The target is a bacterial DUF86 domain-containing protein: MEKKDVKHLRNMLEGAKDGVGFSKNRTRTDLDGDRQLTLSLLKSLEMIGMAAARVSKTCQNGCEPIPWKQVIEMKQQVVHTYWEIDRDWVWDRITRDLPPLIEALENVLASEGD

The starting binder is an antibody Fv: VH: QVQLQESGAEVMKPGASVKISCKATGYTFTNYNMEWVKQRPGHGLEWIGEISALFGKLYYNEKFKGKATFTADTSSNTAYMQLSSLTSEDSAVYYCARLNSRDNYWGQGTTLTVSS VL: DIELTQSPATLSVTPGDSVSLSCRASQSVRDELHWYQQKSHESPRLLIKYISQSLSGIPSRFSGSGSGTDFTLSINSVETEDFGMYFCQQAENYPLTFGGGTKLEIK

A model of the two together, with the target as the first chain:
Amino acid sequence: MEKKDVKHLRNMLEGAKDGVGFSKNRTRTDLDGDRQLTLSLLKSLEMIGMAAARVSKTCQNGCEPIPWKQVIEMKQQVVHTYWEIDRDWVWDRITRDLPPLIEALENVLASEGD
Amino acid sequence: QVQLQESGAEVMKPGASVKISCKATGYTFTNYNMEWVKQRPGHGLEWIGEISALFGKLYYNEKFKGKATFTADTSSNTAYMQLSSLTSEDSAVYYCARLNSRDNYWGQGTTLTVSS
Amino acid sequence: DIELTQSPATLSVTPGDSVSLSCRASQSVRDELHWYQQKSHESPRLLIKYISQSLSGIPSRFSGSGSGTDFTLSINSVETEDFGMYFCQQAENYPLTFGGGTKLEIK
Repeated sequence: MEKKDVKHLRNMLEGAKDGVGFSKNRTRTDLDGDRQLTLSLLKSLEMIGMAAARVSKTCQNGCEPIPWKQVIEMKQQVVHTYWEIDRDWVWDRITRDLPPLIEALENVLASEGD
Repeated sequence: QVQLQESGAEVMKPGASVKISCKATGYTFTNYNMEWVKQRPGHGLEWIGEISALFGKLYYNEKFKGKATFTADTSSNTAYMQLSSLTSEDSAVYYCARLNSRDNYWGQGTTLTVSS
Repeated sequence: DIELTQSPATLSVTPGDSVSLSCRASQSVRDELHWYQQKSHESPRLLIKYISQSLSGIPSRFSGSGSGTDFTLSINSVETEDFGMYFCQQAENYPLTFGGGTKLEIK
């Protein structure tokens, strides 16, 4: 696995951990009154998608548990959401999808040692 | 415009299997969780399980493990639920639903009748 | 599993009456409590999510309140179109569960 791909995978992992961390001890309705929290979760999702888009196709094919098309498309979904925020969608992505993404990224990065 | 369109009513014999489809239009269905719900007269609404977004993880209510099997076809934007080893207790209306978004969407329901 | 107990099972009223429907959870569901309406031969319709948040297009006579384990759906001045079944639903823990329902019917 090339060094530039390892960097992008680590950026994805950092973004995913940030999103989960920002949501810790929070509830979905906190997003209704906490614009800063909402925007930080949106940014975390955007950063994950941006980093995923820079991972080489060779690396993507070697990391098949990760749903690359859907993760990369998250960047575009977030941009659309900024103007009409769907807080339910954001919350589900963070709380339901980021934990398994973190696990997959950690497994890939641990096996490479880089 | 978001819509969930289920397959038509089914009449089945005990012991058979049936596959109910749920076609999503107006959005990419893998961007949201898809829920399956059973309704029998006098028994209310029962959550069968869900297909999660992104990873497509399958979560089943323990009551329906071994009875229901979820699959999906991303190219046709369609989710499926297979019910196996049918009995009269499986006679019900079955819904697919998108519950985890600003707006909530339900299929029209699929009536399954299991009789000899 | 989190059990949701709705009461009363049936509520007979005259149009214009104001009513309250109860939902009690066997353990805390935090803010993950939602209310549905289902009319005969129709799919369920979400009325209130997260205890008290009305969906777009829901008449203002519907409101939700409560916290923790005790929740209420209130209907001010019931209209004839409101008759049908009402369910609460929790999404705090898997499996997702629904209450047994309250039937709102004309007296």

The site is mostly helical. It offers nonpolar side chains such as Pro67, Val71, Met74 and Trp89, acidic ones such as Asp86, Asp88 and Asp92, and the basic Arg28 and Arg96. Binder residues carry HC or LC for the heavy or light chain, and residues without a prefix are the target's. Numbering runs sequentially along each chain and follows no antibody scheme. Every structure and outcome here is a model's prediction, presumably reasonable but never measured. Each step mutates the best design so far, called the parent.

What happens with LC A91G, at an alanine that only grazes the target's Arg96? Predicted affinity is essentially unchanged, and the parent stays. The glycine makes no lasting contact, so the methyl group probably contributes little.

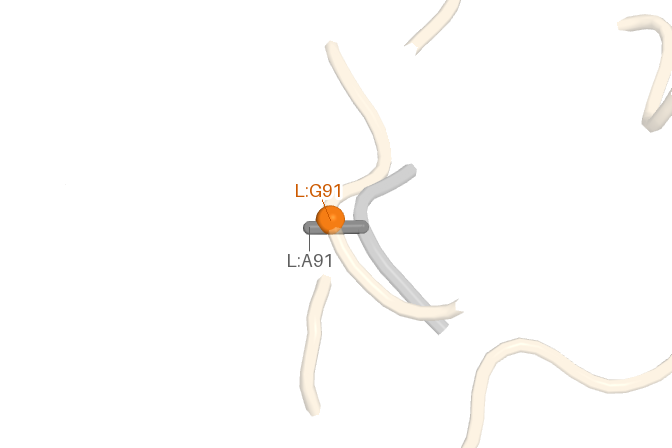
LC A91G has no target residue near enough to draw; close-ups show the old side chain in gray, the new one in orange and target residues in blue. Only one of the repeated predictions is pictured each time, with dashes for its possible hydrogen bonds; the discussion ignores those that don't recur across predictions.

How does HC N33Y + HC R102P + LC E32D fare? HC Asn33 brushes Asp92, Arg93 and Arg96, and LC Glu32 brushes Arg28 and Trp91. HC Arg102 lies against Glu84 and Asp86, hydrogen-bonds to the backbone of Glu84 and Ile85, and uses its own backbone to bond with Asp86 and Asp88.

The variant ranks far lower and is dropped. It cannot be placed reliably on the target, so there are no new contacts to read, and this step alone cannot divide the blame.

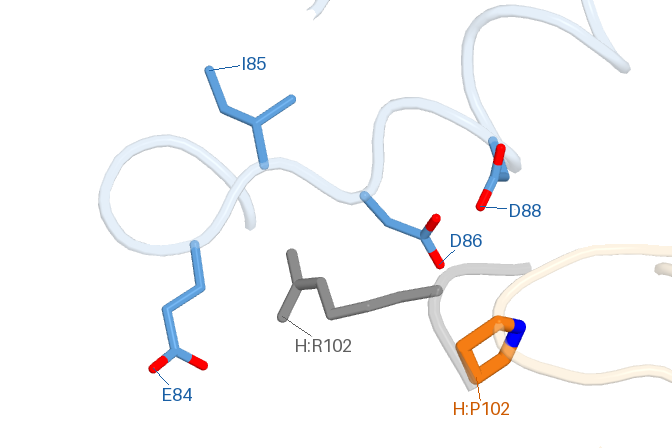
HC R102P is shown beside target Glu84, Ile85, Asp86 and Asp88.

What about HC Y32F + HC F55Y + LC Q53F? HC Tyr32 rests on Trp89, HC Phe55 sits against Pro67, Pro100 and Leu101, and LC Gln53 hydrogen-bonds to Asp32. Predicted affinity decreases sharply, and no dependable complex emerges. A hydroxyl in a nonpolar patch or the lost bond to Asp32 could be costly, but neither is tested alone.

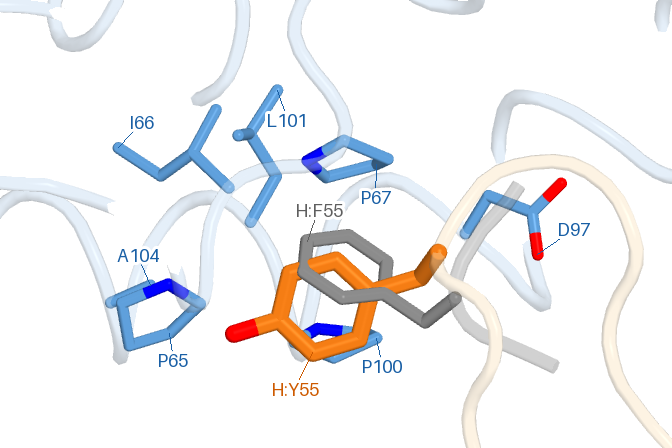
HC F55Y appears among target residues including Pro67, Pro100 and Leu101.

Suppose HC Y32W enlarges the ring that rests on Trp89: what follows? This mutation is predicted to weaken binding. The binder's placement becomes uncertain, so contacts offer no explanation, though the bulkier indole may not fit where tyrosine does.

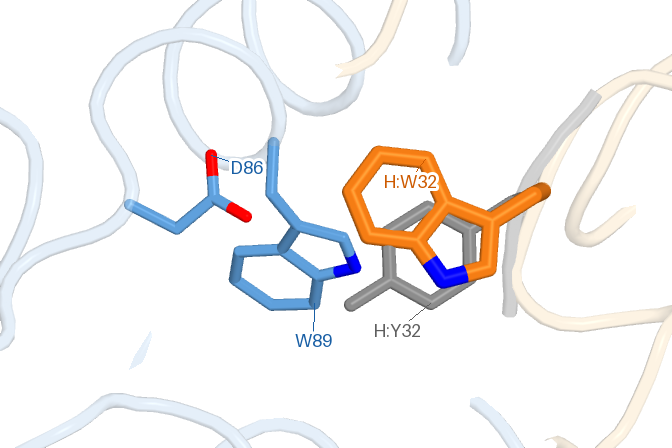
HC Y32W is drawn with target Asp86 and Trp89.

What does HC R102P do by itself, at the arginine that bonds along the stretch from Glu84 to Asp88? The design ranks far lower, with no trustworthy binding geometry. Proline has no backbone NH to donate and restricts a loop's shape, either of which could disrupt CDR-H3. This mutation could be enough to explain the earlier triple's decline, although that does not clear its two companions.

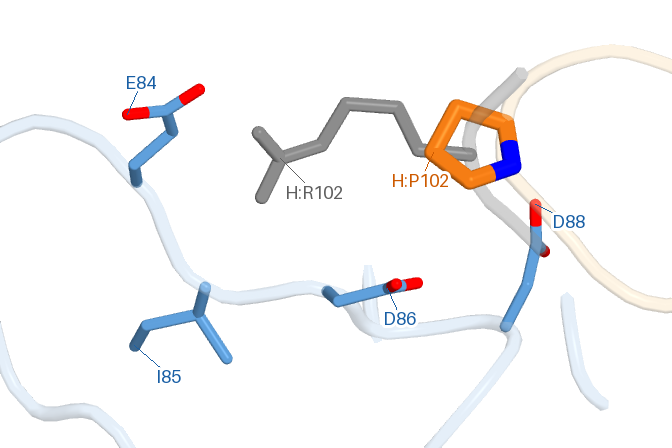
The single mutation HC R102P is seen with target Glu84, Ile85, Asp86 and Asp88.

And if HC R102Q puts glutamine in place of that same arginine? The ranking hardly moves, and the parent is retained. The contacts with Glu84 and Ile85 disappear, but HC Gln102 still bonds through its backbone to Asp86 and Asp88. The main chain therefore seems to matter more here than the positive charge.

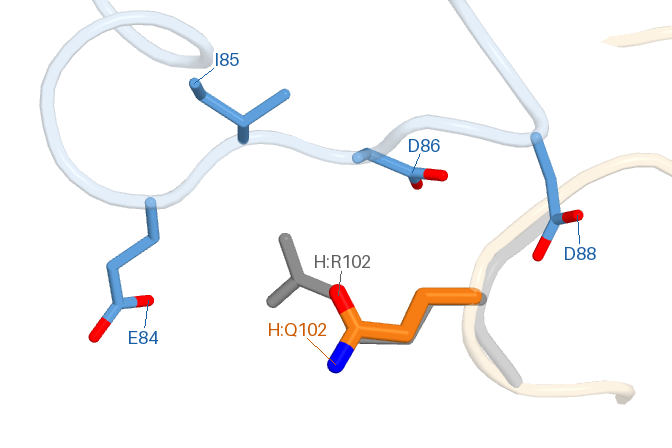
Target Glu84, Ile85, Asp86 and Asp88 accompany HC R102Q.

What should we expect from HC L54F, where a CDR-H2 leucine touches Met74 and Asp97? Predicted affinity increases, and this design becomes the parent. HC Phe54 keeps both neighbours and also reaches Pro67, Gln70, Val71 and Arg93. The broad ring probably fills a largely nonpolar patch that leucine covers only in part.

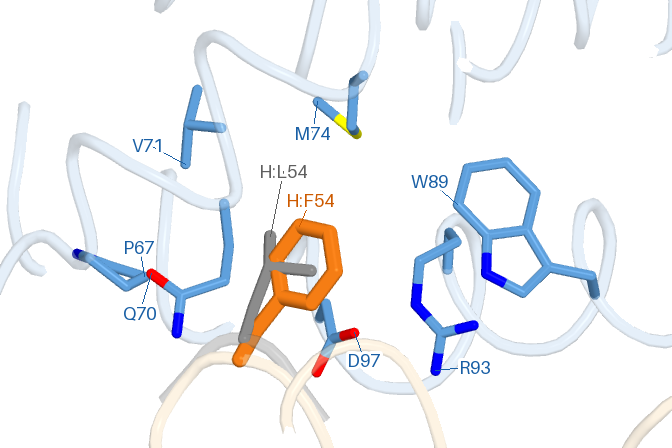
HC L54F is shown with target Pro67, Gln70, Val71, Met74, Trp89, Arg93 and Asp97.

How does the patch around Pro67, Val71 and Met74 respond when HC F54K swaps that ring for lysine? The mutation is predicted to weaken binding greatly, so phenylalanine stays. No reliable complex is modelled, but a flexible, charged side chain would presumably give up packing and be costly to bury.

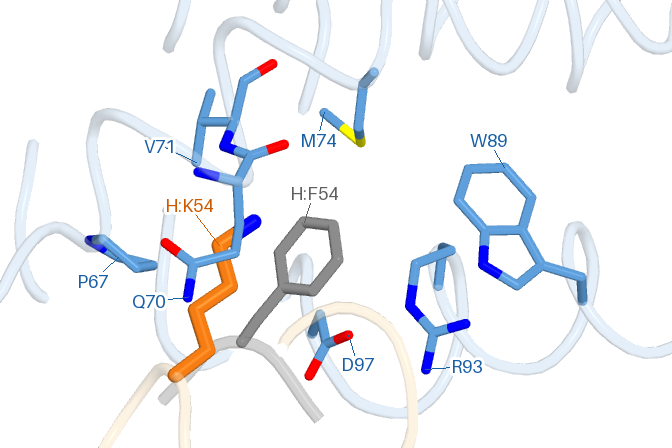
HC F54K is laid onto the parent's pose near target Pro67, Val71 and Met74.

Where does HC F55G + HC R102L + LC Y50E land? HC Phe55 covers Pro67, Pro100 and Leu101, and in this parent HC Arg102 touches Asp86 and makes a backbone hydrogen bond to it. LC Tyr50 lies against Arg28, Thr29 and Asp88, hydrogen-bonding to the last.

It ranks far lower, and its position on the target is unresolved. Removing a ring from the prolines and bringing a carboxylate toward Asp88 are both plausible costs, though the three effects cannot be separated.

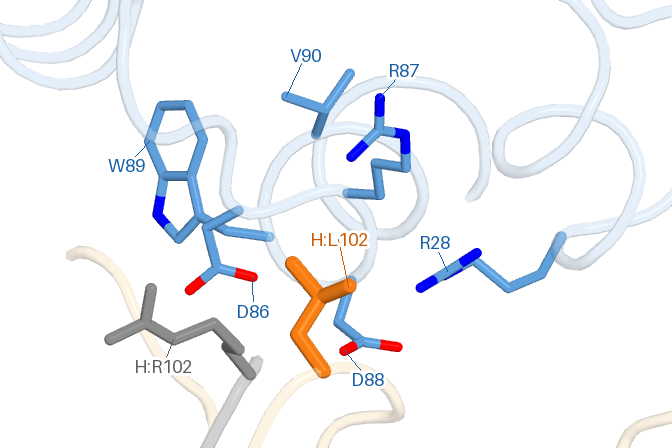
HC R102L is overlaid on the parent's pose, with target residues including Asp86, Arg87 and Asp88.

What comes of HC N100R, at a CDR-H3 asparagine that touches and hydrogen-bonds to Asp92? It is predicted to strengthen binding and is carried forward. HC Arg100 forms a salt bridge with Asp92 and lies against both it and Arg96. The pairing with the acid apparently outweighs any repulsion from the target's nearby arginine.

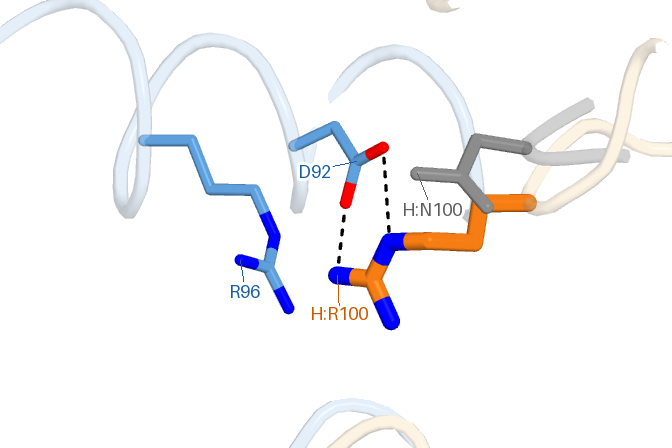
HC N100R is pictured with target Asp92 and Arg96.

What if the light chain takes LC D31S + LC K49Y + LC Y94F? LC Asp31 hydrogen-bonds along Thr27, Arg28 and Thr29, the framework residue LC Lys49 forms a salt bridge with Asp88 close to the like-charged Arg28, and LC Tyr94 hydrogen-bonds to Arg96. Predicted affinity decreases steeply, leaving no credible docked arrangement. Altering three polar contacts together may simply remove too much.

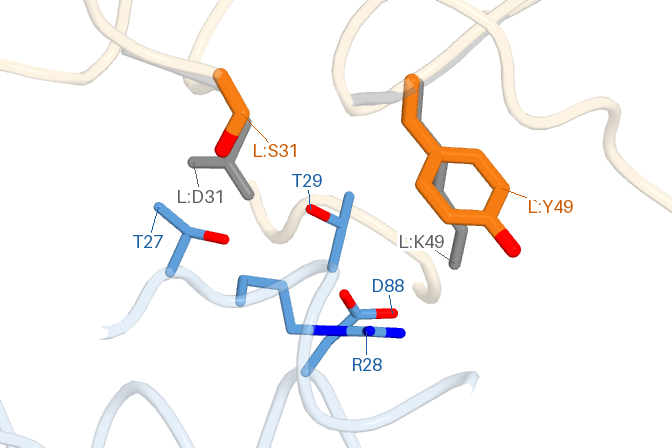
LC D31S + LC K49Y are laid onto the parent's pose beside target Thr27, Arg28, Thr29 and Asp88.

And HC R100E + LC K49G + LC Y94T, at residues that pair with Asp92, Asp88 and Arg96 respectively? This variant ranks far lower and cannot be positioned with confidence. A likely reason is that both cations facing the acids are gone and one has become an acid itself, although no mutation is isolated.

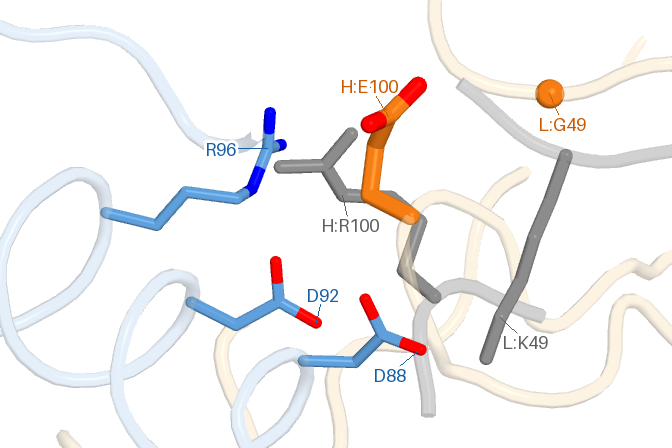
HC R100E + LC K49G appear with target Asp88, Asp92 and Arg96.

What is the effect of HC R102L alone, where the arginine now bonds to the backbone of Glu84 and, through its own backbone, to Asp86 and Asp88? Predicted affinity decreases. HC Leu102 retains only the backbone bond to Asp88. Since glutamine is tolerated, lost charge is an unlikely explanation, and a branched, nonpolar side chain probably suits this acidic surface poorly.

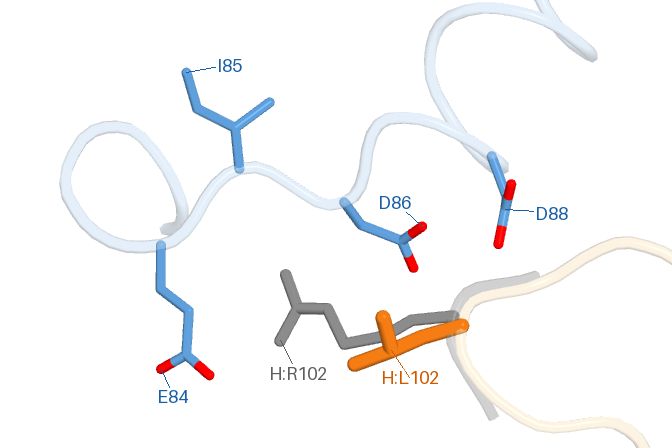
HC R102L is drawn next to target Glu84, Ile85, Asp86 and Asp88.

How does HC R102Q + HC N104D + LC Y94H compare with the parent? HC Arg102 has the bonds just described, HC Asn104 has no persistent contact with the target, and LC Tyr94 hydrogen-bonds to Arg96.

The combination ranks higher and becomes the parent. HC Gln102 keeps a backbone bond to Asp86, HC Asp104 makes no lasting contact, and LC His94 only skims Arg96, so the mutated residues' own contacts do not explain the gain. Elsewhere, HC Thr30 now touches Gln70, HC Tyr32 hydrogen-bonds to Gln77, and HC Arg100 no longer sits close to Arg96. The interface may have settled into a better fit, but no single mutation can take the credit.

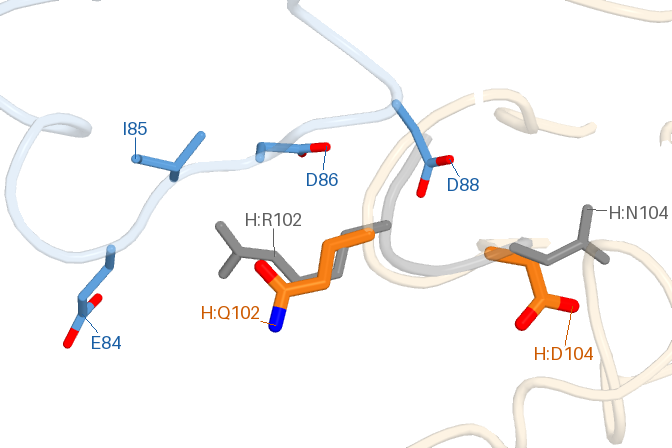
HC R102Q + HC N104D are shown with target Glu84, Ile85, Asp86 and Asp88.

What follows from HC Y59D + HC R100N + HC S101N? HC Tyr59 lightly touches Arg96, HC Arg100 holds the salt bridge to Asp92, and HC Ser101 grazes Asp86, Asp88 and Trp89. The set is predicted to weaken binding severely, and no clear binding mode remains. Losing the salt bridge is one candidate cause, though the other mutations may contribute.

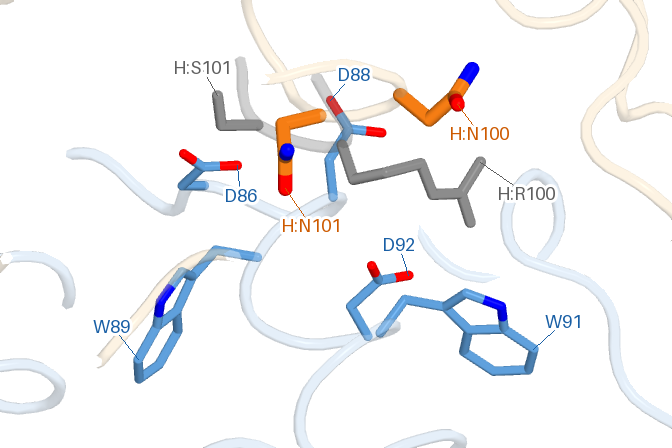
HC R100N + HC S101N are superimposed on the parent's pose with target Asp86, Asp88, Trp89, Trp91 and Asp92.

What, then, does HC R100N do alone, returning the partner of Asp92 to its starting identity? It ranks far lower, and the parent stands. HC Asn100 makes only glancing contact with Asp88, Trp89 and Asp92, and the contacts of HC Thr30 with Gln70 and HC Tyr32 with Gln77 vanish too. The salt bridge thus seems to steady the interface well beyond its own position.

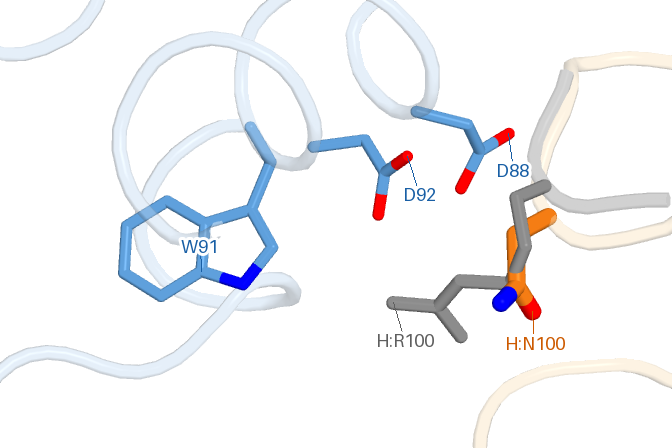
HC R100N is seen with target Asp88, Trp91 and Asp92.

The best design overall carries HC L54F + HC N100R + HC R102Q + HC N104D + LC Y94H. It ranks far higher than the start, and its interface is predicted with confidence.

Its sequence is: VH: QVQLQESGAEVMKPGASVKISCKATGYTFTNYNMEWVKQRPGHGLEWIGEISAFFGKLYYNEKFKGKATFTADTSSNTAYMQLSSLTSEDSAVYYCARLRSQDDYWGQGTTLTVSS VL: DIELTQSPATLSVTPGDSVSLSCRASQSVRDELHWYQQKSHESPRLLIKYISQSLSGIPSRFSGSGSGTDFTLSINSVETEDFGMYFCQQAENHPLTFGGGTKLEIK

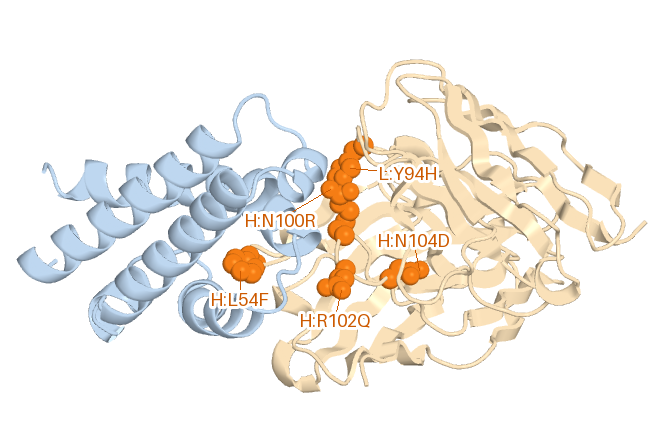
The final complex shows the target in pale blue and the binder in pale orange, with side chains that differ from the start as orange spheres.

So what does this target want from a binder? The predictions most clearly favor phenylalanine at HC 54, against Val71 and Met74, and arginine at HC 100, paired with Asp92. At HC 102 they favor a polar residue, arginine or glutamine, whose backbone can bond to Asp86. At HC 32, beside Trp89, they prefer tyrosine to tryptophan.

The modelled interface also includes HC Phe55 on Pro67, Pro100 and Leu101, LC Lys49 and LC Tyr50 at Asp88, LC Asp31 at Thr29, and LC Gln53 at Asp32. These look worth keeping, although they are mutated only in combinations. The salt bridge from HC Glu50 to Arg96 is present at both start and finish but goes untested.

The predictions disfavor lysine at HC 54, proline or leucine at HC 102, and a return to asparagine at HC 100. More tentatively, they also disfavor acidic side chains facing Asp88 or Asp92.